Student: The target is a phage head-tail adaptor from Alphaproteobacteria, with this sequence: MLNAGDLRERVALDKRQTTNDGAGNHRSDFVQQFERRAMFVYAGGSEAVMAERLSGRSILKIRLRSDSQTKRITSDWQLRDARRGTIYAIREVDTVTDPLCIYLVVVSGVAP

The starting antibody Fv is: VH: QITLKESGPTLVKPTQTLTLTCTFSGFSLSTDVVSVSWIRQPPGKALEWLASINFADIKSYNPSLKSRLTVTKDTSKNQVVLTMTNMDPVDTATYYCARTEINTFDYWGQGTLVTVSS VL: DIQMTQSPSSLSTSVGDRVTITCRASQDIDIELAWYQQKPGKAPKLLIYDATSLQSGVASRFSGSGSGTDFTFTISSLQPEDVATYFCQQNFNAPLTFGQGTKLEIK

Structure prediction before any mutation:
Amino acid sequence: MLNAGDLRERVALDKRQTTNDGAGNHRSDFVQQFERRAMFVYAGGSEAVMAERLSGRSILKIRLRSDSQTKRITSDWQLRDARRGTIYAIREVDTVTDPLCIYLVVVSGVAP
Amino acid sequence: QITLKESGPTLVKPTQTLTLTCTFSGFSLSTDVVSVSWIRQPPGKALEWLASINFADIKSYNPSLKSRLTVTKDTSKNQVVLTMTNMDPVDTATYYCARTEINTFDYWGQGTLVTVSS
Amino acid sequence: DIQMTQSPSSLSTSVGDRVTITCRASQDIDIELAWYQQKPGKAPKLLIYDATSLQSGVASRFSGSGSGTDFTFTISSLQPEDVATYFCQQNFNAPLTFGQGTKLEIK
Repeated sequence: MLNAGDLRERVALDKRQTTNDGAGNHRSDFVQQFERRAMFVYAGGSEAVMAERLSGRSILKIRLRSDSQTKRITSDWQLRDARRGTIYAIREVDTVTDPLCIYLVVVSGVAP
Repeated sequence: QITLKESGPTLVKPTQTLTLTCTFSGFSLSTDVVSVSWIRQPPGKALEWLASINFADIKSYNPSLKSRLTVTKDTSKNQVVLTMTNMDPVDTATYYCARTEINTFDYWGQGTLVTVSS
Repeated sequence: DIQMTQSPSSLSTSVGDRVTITCRASQDIDIELAWYQQKPGKAPKLLIYDATSLQSGVASRFSGSGSGTDFTFTISSLQPEDVATYFCQQNFNAPLTFGQGTKLEIK
């Protein structure tokens, strides 16, 4: 059971959107969709720690409350730590393990 | 000391484009993890959030007005600029810029009244 | 859009009285609610964020409570300088939305 006391972090969710630059070119930008309270869960085990060291990346699991907005998240969005500014690429979105939660696997240090 | 100040025209005609500049000091949109937002208040009515832009150039817009709004920043000048197209008399309001931390507006400018009339 | 409904729309009371203002969200917004004070002719001032947390430099007579859809703002002992309009704001979903406000006056 996820409750407010467990969600100590704050994240922003940004959706990739294509825009026209007025010269007929298309580009994709991230547009903030919402912010939510979240729990950061360390990637467990020595395998995850070793992968981080070898690749220079941080891998985290993020737990969010399931709601009409968090259900919209897909792996082509990005996640930002709203307090620290760190940007994470979203690699996995799990909506099935716990119907009250959204779990994200996120990685820093790579392009989203 | 954190300050923000709105500047721009106080009178525009219907269909014209409004451009407002927020000049701020005491924080930086290049080094601080914050945003600057635009909020308006029609006379005697509730505040309405318009748009925000953060240190990483991530923007967000009120969906009902998104087609009319553009927000940009110039971090070297400590400025944020709002452009709103196709102004109408119902857009008459006091326009504020505010520093935003976690979608909460902790410091506000004094506001500038913009009147839209023919 | 999340609608924020405030009550009462106005309130007149005496110095020293306890003041209570309520704010209701049209859907569950957890604790994503802020309270602001706006004095006539001035910009709003943030008082409370995350429903209950007092902003730095704000007097301790101000407090907030609630979660979900029902929220309360309280002034424990009204002071003359508290004459203002008070309003809530949700930061759960875009568009960020505000209550219509409660105008507080001294008898």

Tutor: Every structure and binding effect here is a computed prediction, not a measurement.

Student: The first variant swaps D to S at heavy-chain position 32, numbering sequentially along each chain. This CDR-H1 aspartate has no lasting contact with the target. How does predicted binding shift, if at all?

Tutor: It shifts downward, so the starting design remains the parent sequence. The variant cannot be placed reliably on the target, and the contacts don't explain the loss.

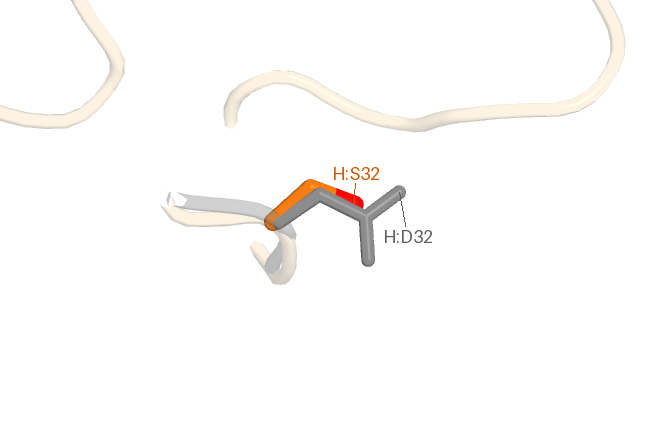
D to S at heavy-chain position 32, with the old side chain gray and the new one orange; target residues, blue in other close-ups, are too distant to appear. In every panel, a dashed line is a polar contact in that particular model; the text counts only contacts that most of the models share.

Student: Heavy-chain I102, in CDR-H3, rests against target R10 and R83. Tighter or looser binding after I to F at position 102?

Tutor: Tighter, by prediction, and this becomes the parent sequence. The phenylalanine keeps both contacts, adds target A82 and hydrogen bonds through its backbone to target R10, while heavy-chain N103 eases away from target E35. A broad aromatic ring probably suits these arginines, whose long side chains and flat charged ends offer surfaces to lie against.

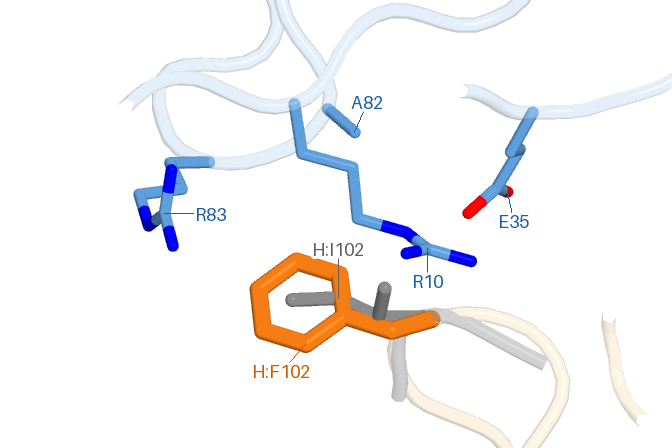
I to F at heavy-chain position 102, with target R10, E35, A82 and R83.

Student: Heavy-chain V33, in CDR-H1, sits against target R84 and G85. Does V to S at position 33 cost us anything in binding?

Tutor: Yes, a great deal of predicted binding is lost, and valine stays. No dependable bound structure emerges. Serine is smaller and polar, so it likely cannot reproduce valine's close nonpolar fit.

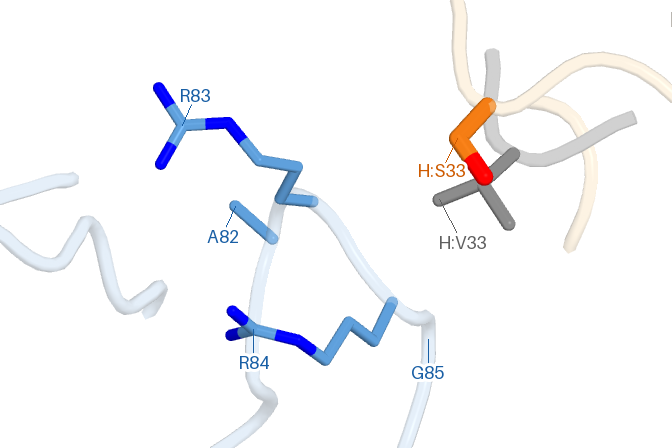
V to S at heavy-chain position 33, with target A82, R83, R84 and G85.

Student: Heavy-chain N103, in CDR-H3, only grazes target Q32 and E35. Is the variant with N to G at position 103 worse at binding than the parent sequence?

Tutor: Yes, it is predicted to be far worse, so it is dropped. Its placement on the target is uncertain. Glycine removes the side chain and frees the backbone, which may unsettle the loop.

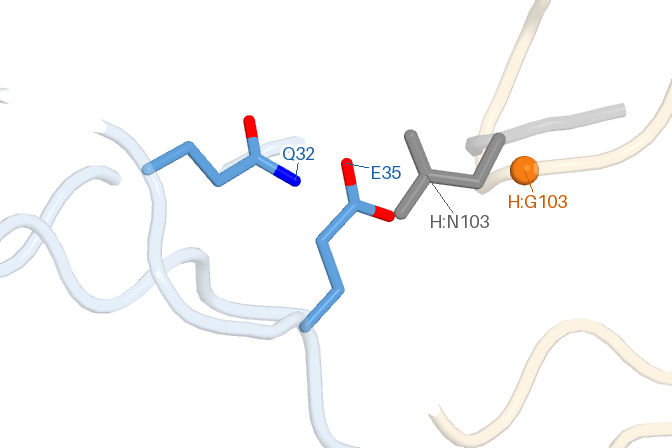
N to G at heavy-chain position 103, with target Q32 and E35.

Student: Heavy-chain K59, in CDR-H2, shares a backbone-to-backbone hydrogen bond with target Q32. With K to T at position 59, does the variant bind less or more avidly than the parent sequence?

Tutor: Less avidly, as modelled, so lysine stays. Threonine makes the same backbone bond, which leaves the decline unexplained by contacts. Lysine's charge or unbranched shape may matter indirectly.

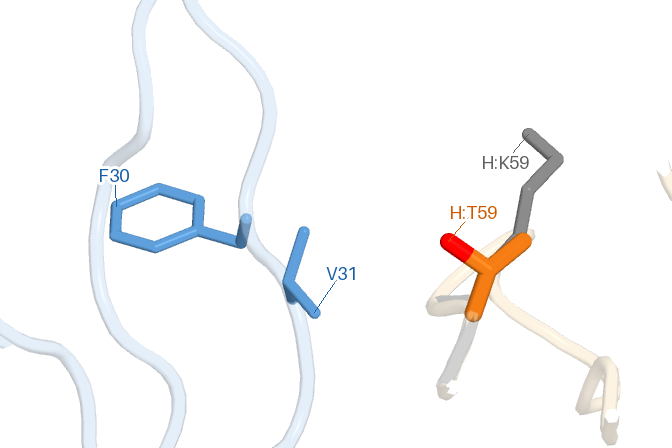
K to T at heavy-chain position 59, with target F30 and V31.

Student: Light-chain F92, in CDR-L3, lies against target R36 and hydrogen bonds to it through the backbone. Can you tell me how binding shifts, if at all, with F to V at position 92?

Tutor: It shifts sharply downward in the prediction, and the swap is discarded. The modelled complex is too uncertain to read contacts from. Valine probably lacks the reach and flat surface that let phenylalanine cover the arginine.

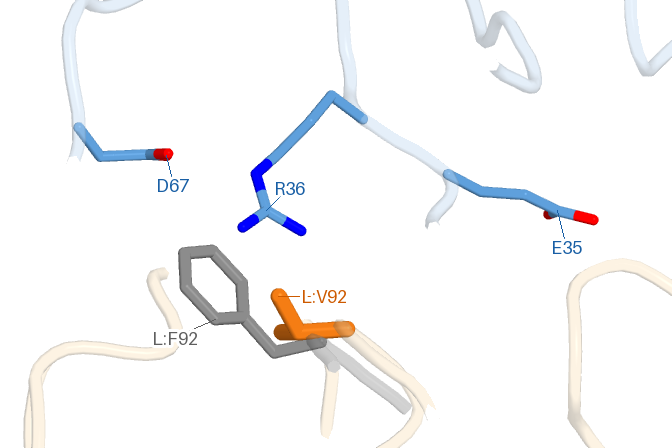
F to V at light-chain position 92, overlaid on the parent's pose, with target E35, R36 and D67.

Student: Light-chain E32, in CDR-L1, forms a salt bridge with target R10. Tighter or looser after E to Y at position 32?

Tutor: Much looser, by prediction, so the parent sequence is unchanged. The variant has no trustworthy docked arrangement. In this parent, the glutamate supplies the only salt bridge to target R10, and a neutral tyrosine presumably leaves that charge without a partner.

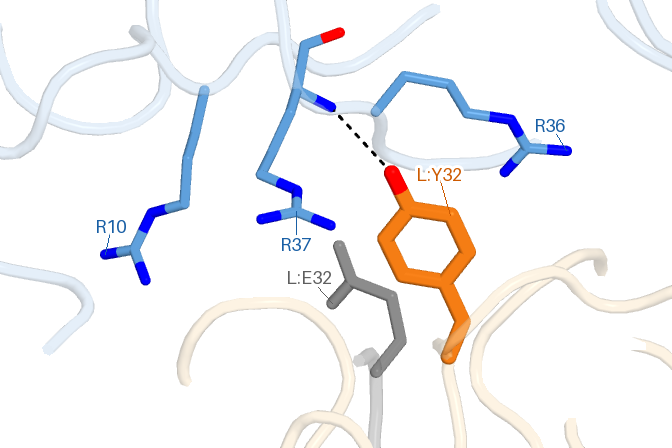
E to Y at light-chain position 32, with target R10, R36 and R37.

Student: Back to heavy-chain V33 and its contacts with target R84 and G85. Does V to Q at position 33 cost us any binding?

Tutor: Yes, the computed loss is large, and we keep valine. How this variant would sit on the target is unresolved. Both a shorter and a longer polar residue fare badly, suggesting that the spot favors a compact hydrophobic side chain.

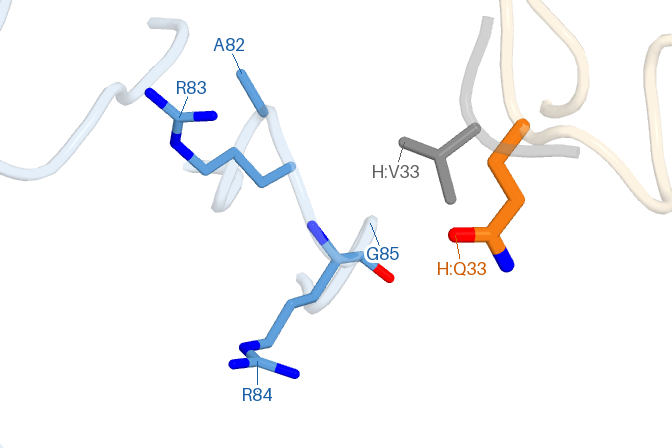
V to Q at heavy-chain position 33, with target A82, R83, R84 and G85.

Student: Next is K to V at heavy-chain position 59, where the lysine's backbone pairs with that of target Q32. Is this variant worse at binding than the parent sequence?

Tutor: Yes, far worse in the prediction, and it is set aside. No convincing complex forms in the model. Valine and threonine both branch next to the backbone and both remove a positive charge. Either feature could disturb this stretch of CDR-H2, and these swaps don't separate the two.

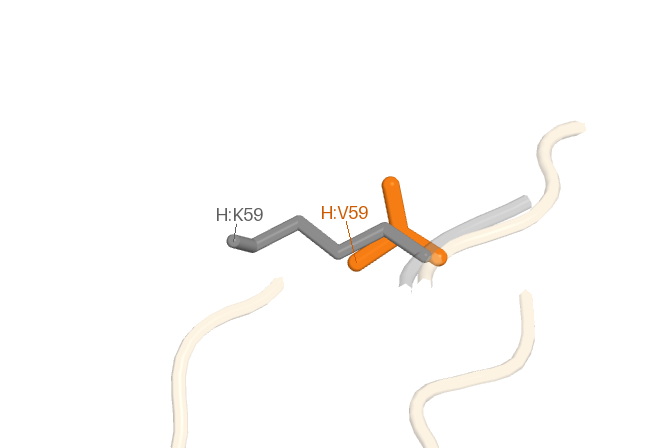
K to V at heavy-chain position 59, with no target residue near enough to be drawn.

Student: Light-chain D30, in CDR-L1, makes a salt bridge with target R37 in the current parent. Does D to Y at position 30 make it bind less or more avidly?

Tutor: Less avidly is the prediction, so aspartate stays. The tyrosine touches target A4 and R37 and hydrogen bonds to the backbone of A4, while light-chain E32 picks up a salt bridge to target R37. These additions apparently don't repay the loss of a negative charge beside an arginine-rich surface.

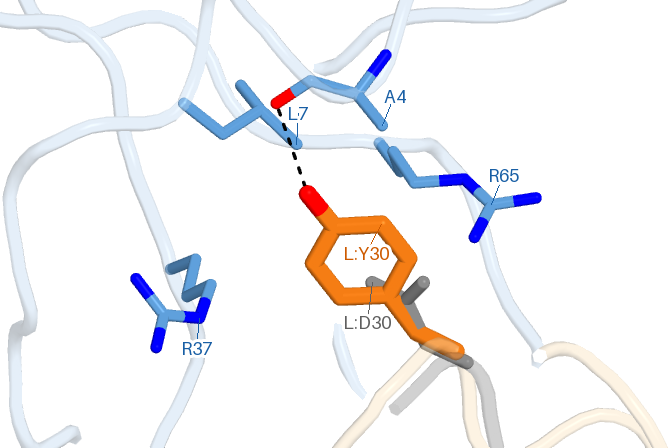
D to Y at light-chain position 30, with target A4, L7, R37 and R65.

Student: Heavy-chain N103 has that faint contact with target Q32 and E35. How does binding shift, if at all, with N to D at position 103?

Tutor: Predicted binding shifts steeply downward, and asparagine is retained. There is no reliable structure to inspect. Aspartate has nearly the same shape, but it loses the amide's hydrogen bond donor and brings a charge that target E35 may repel.

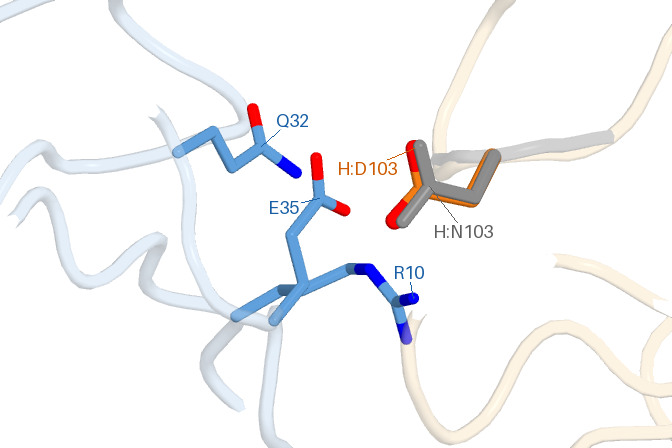
N to D at heavy-chain position 103, overlaid on the parent's pose, with target R10, Q32 and E35.

Student: And N to H at heavy-chain position 103, replacing the same asparagine beside target Q32 and E35? Tighter or looser?

Tutor: Far looser, as computed, so this swap is left behind. Its binding geometry is also unclear. With glycine, aspartate and histidine all doing badly, the position seems to need a small neutral amide, although such light contacts don't account for losses this large.

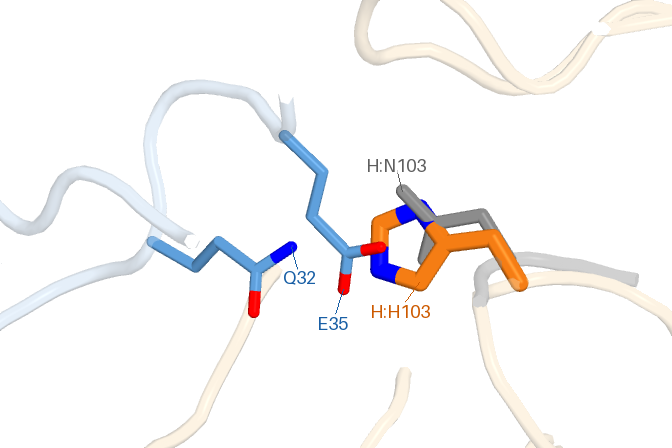
N to H at heavy-chain position 103, with target Q32 and E35.

Student: Heavy-chain N54, in CDR-H2, just brushes target R80. Does N to Y at position 54 cost us anything in binding?

Tutor: No, it gains predicted binding, and the swap joins heavy-chain F102 in the parent sequence. The tyrosine lies against target Q32 and hydrogen bonds to it. Elsewhere, heavy-chain S60 bonds to the backbone of target Q32, heavy-chain V33 reaches target R83, and light-chain D50 forms a salt bridge with target R10. Hydrogen bonds are lost between heavy-chain K66 and target Q17, and between the heavy-chain F102 backbone and target R10. The longer side chain probably helps by securing the target strand around Q32, though the wider adjustments may contribute.

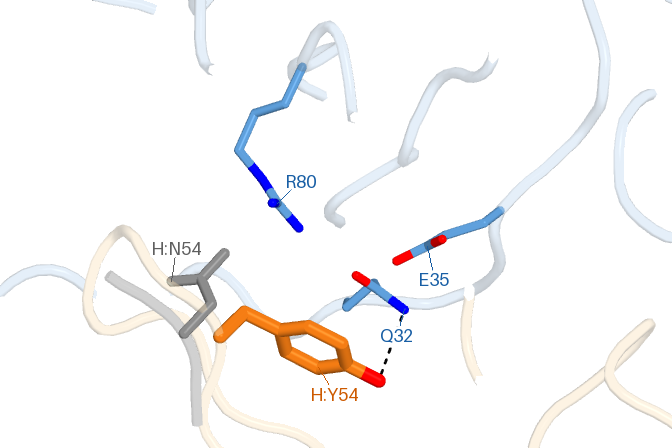
N to Y at heavy-chain position 54, with target Q32, E35 and R80.

Student: Light-chain D28, in CDR-L1, has a salt bridge with target R65. Is the variant with D to L at position 28 worse at binding than the parent sequence?

Tutor: No, they're predicted to be comparable, and the parent stays as it is. Leucine finds no stable contact with the target, and light-chain F92 loses touch with target D67. That salt bridge seems to contribute little, as often happens with charge pairs exposed to water.

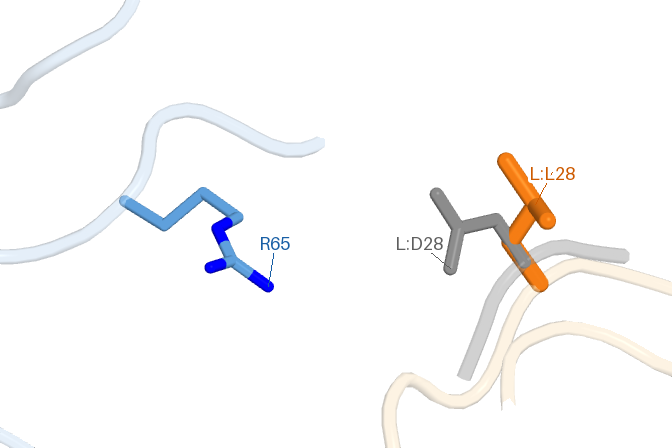
D to L at light-chain position 28, with target R65.

Student: Now take E to Y at light-chain position 32 on the current parent, where the glutamate still pairs with target R10. Does this variant bind less or more avidly?

Tutor: More avidly, according to the prediction, and it becomes the parent sequence. The tyrosine rests on target R36 and hydrogen bonds to the backbone of target R37. Heavy-chain V33 gains target A82, and heavy-chain F55 gains packing and a backbone hydrogen bond with target R80. Meanwhile, heavy-chain F102 leaves target A82 and R83, and light-chain I31 leaves target R37.

The same swap is heavily penalized on the earlier parent, which differs only in lacking heavy-chain Y54. With that tyrosine present, light-chain D50 also pairs with target R10, which plausibly frees light-chain position 32 for another role.

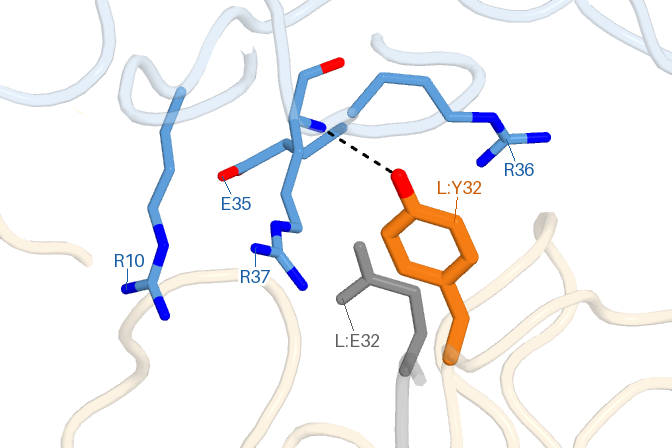
E to Y at light-chain position 32, with target R10, E35, R36 and R37.

Student: Which design comes out best overall?

Tutor: The one combining I to F at heavy-chain position 102, N to Y at heavy-chain position 54 and E to Y at light-chain position 32. It is predicted to bind far better than the start, and its interface is modelled with confidence. Its sequence is: VH: QITLKESGPTLVKPTQTLTLTCTFSGFSLSTDVVSVSWIRQPPGKALEWLASIYFADIKSYNPSLKSRLTVTKDTSKNQVVLTMTNMDPVDTATYYCARTEFNTFDYWGQGTLVTVSS VL: DIQMTQSPSSLSTSVGDRVTITCRASQDIDIYLAWYQQKPGKAPKLLIYDATSLQSGVASRFSGSGSGTDFTFTISSLQPEDVATYFCQQNFNAPLTFGQGTKLEIK

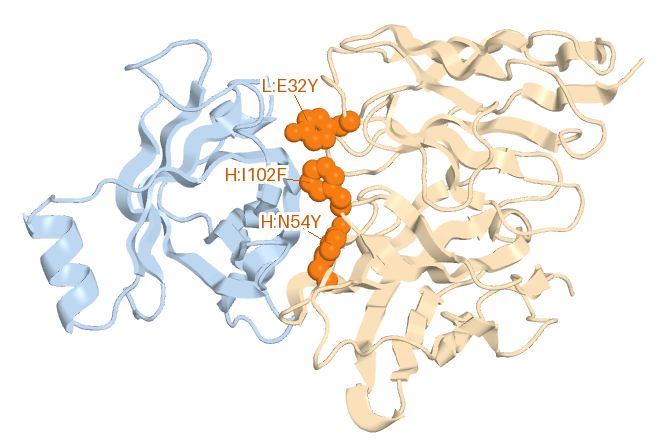
The whole final complex, with the target pale blue, the binder pale orange and the side chains that differ from the start shown as orange spheres.

Student: So what does this target want from a binder?

Tutor: The predictions favor aromatic side chains against its arginines, with acidic partners nearby. Heavy-chain F102 covers target R10 and E35 through R37, while light-chain Y32 and F92 both meet target R36. Light-chain D50 pairs with target R10, and light-chain D30 ends up paired with target R65.

They also favor hydrogen bonds along the target strand around Q32. That residue bonds with heavy-chain Y54, S60 and N103 and with the backbone of heavy-chain K59, while heavy-chain I58 packs alongside. Light-chain A94 adds a backbone bond to target Q33. Around target A82 to G85, the preferred surface is nonpolar, supplied by compact heavy-chain V33 and aromatic heavy-chain F55.

Student: And what should a designer avoid?

Tutor: On the heavy chain, the predictions argue against polar residues at position 33, threonine or valine at 59, and casual swaps of D32 or N103, which matter more than their contacts suggest. On the light chain, they discourage shrinking F92 or giving up the acid at position 30, whereas position 28 tolerates leucine. They also suggest keeping an acidic partner for target R10: tyrosine at light-chain position 32 is favored only alongside heavy-chain Y54, where light-chain D50 supplies that partner.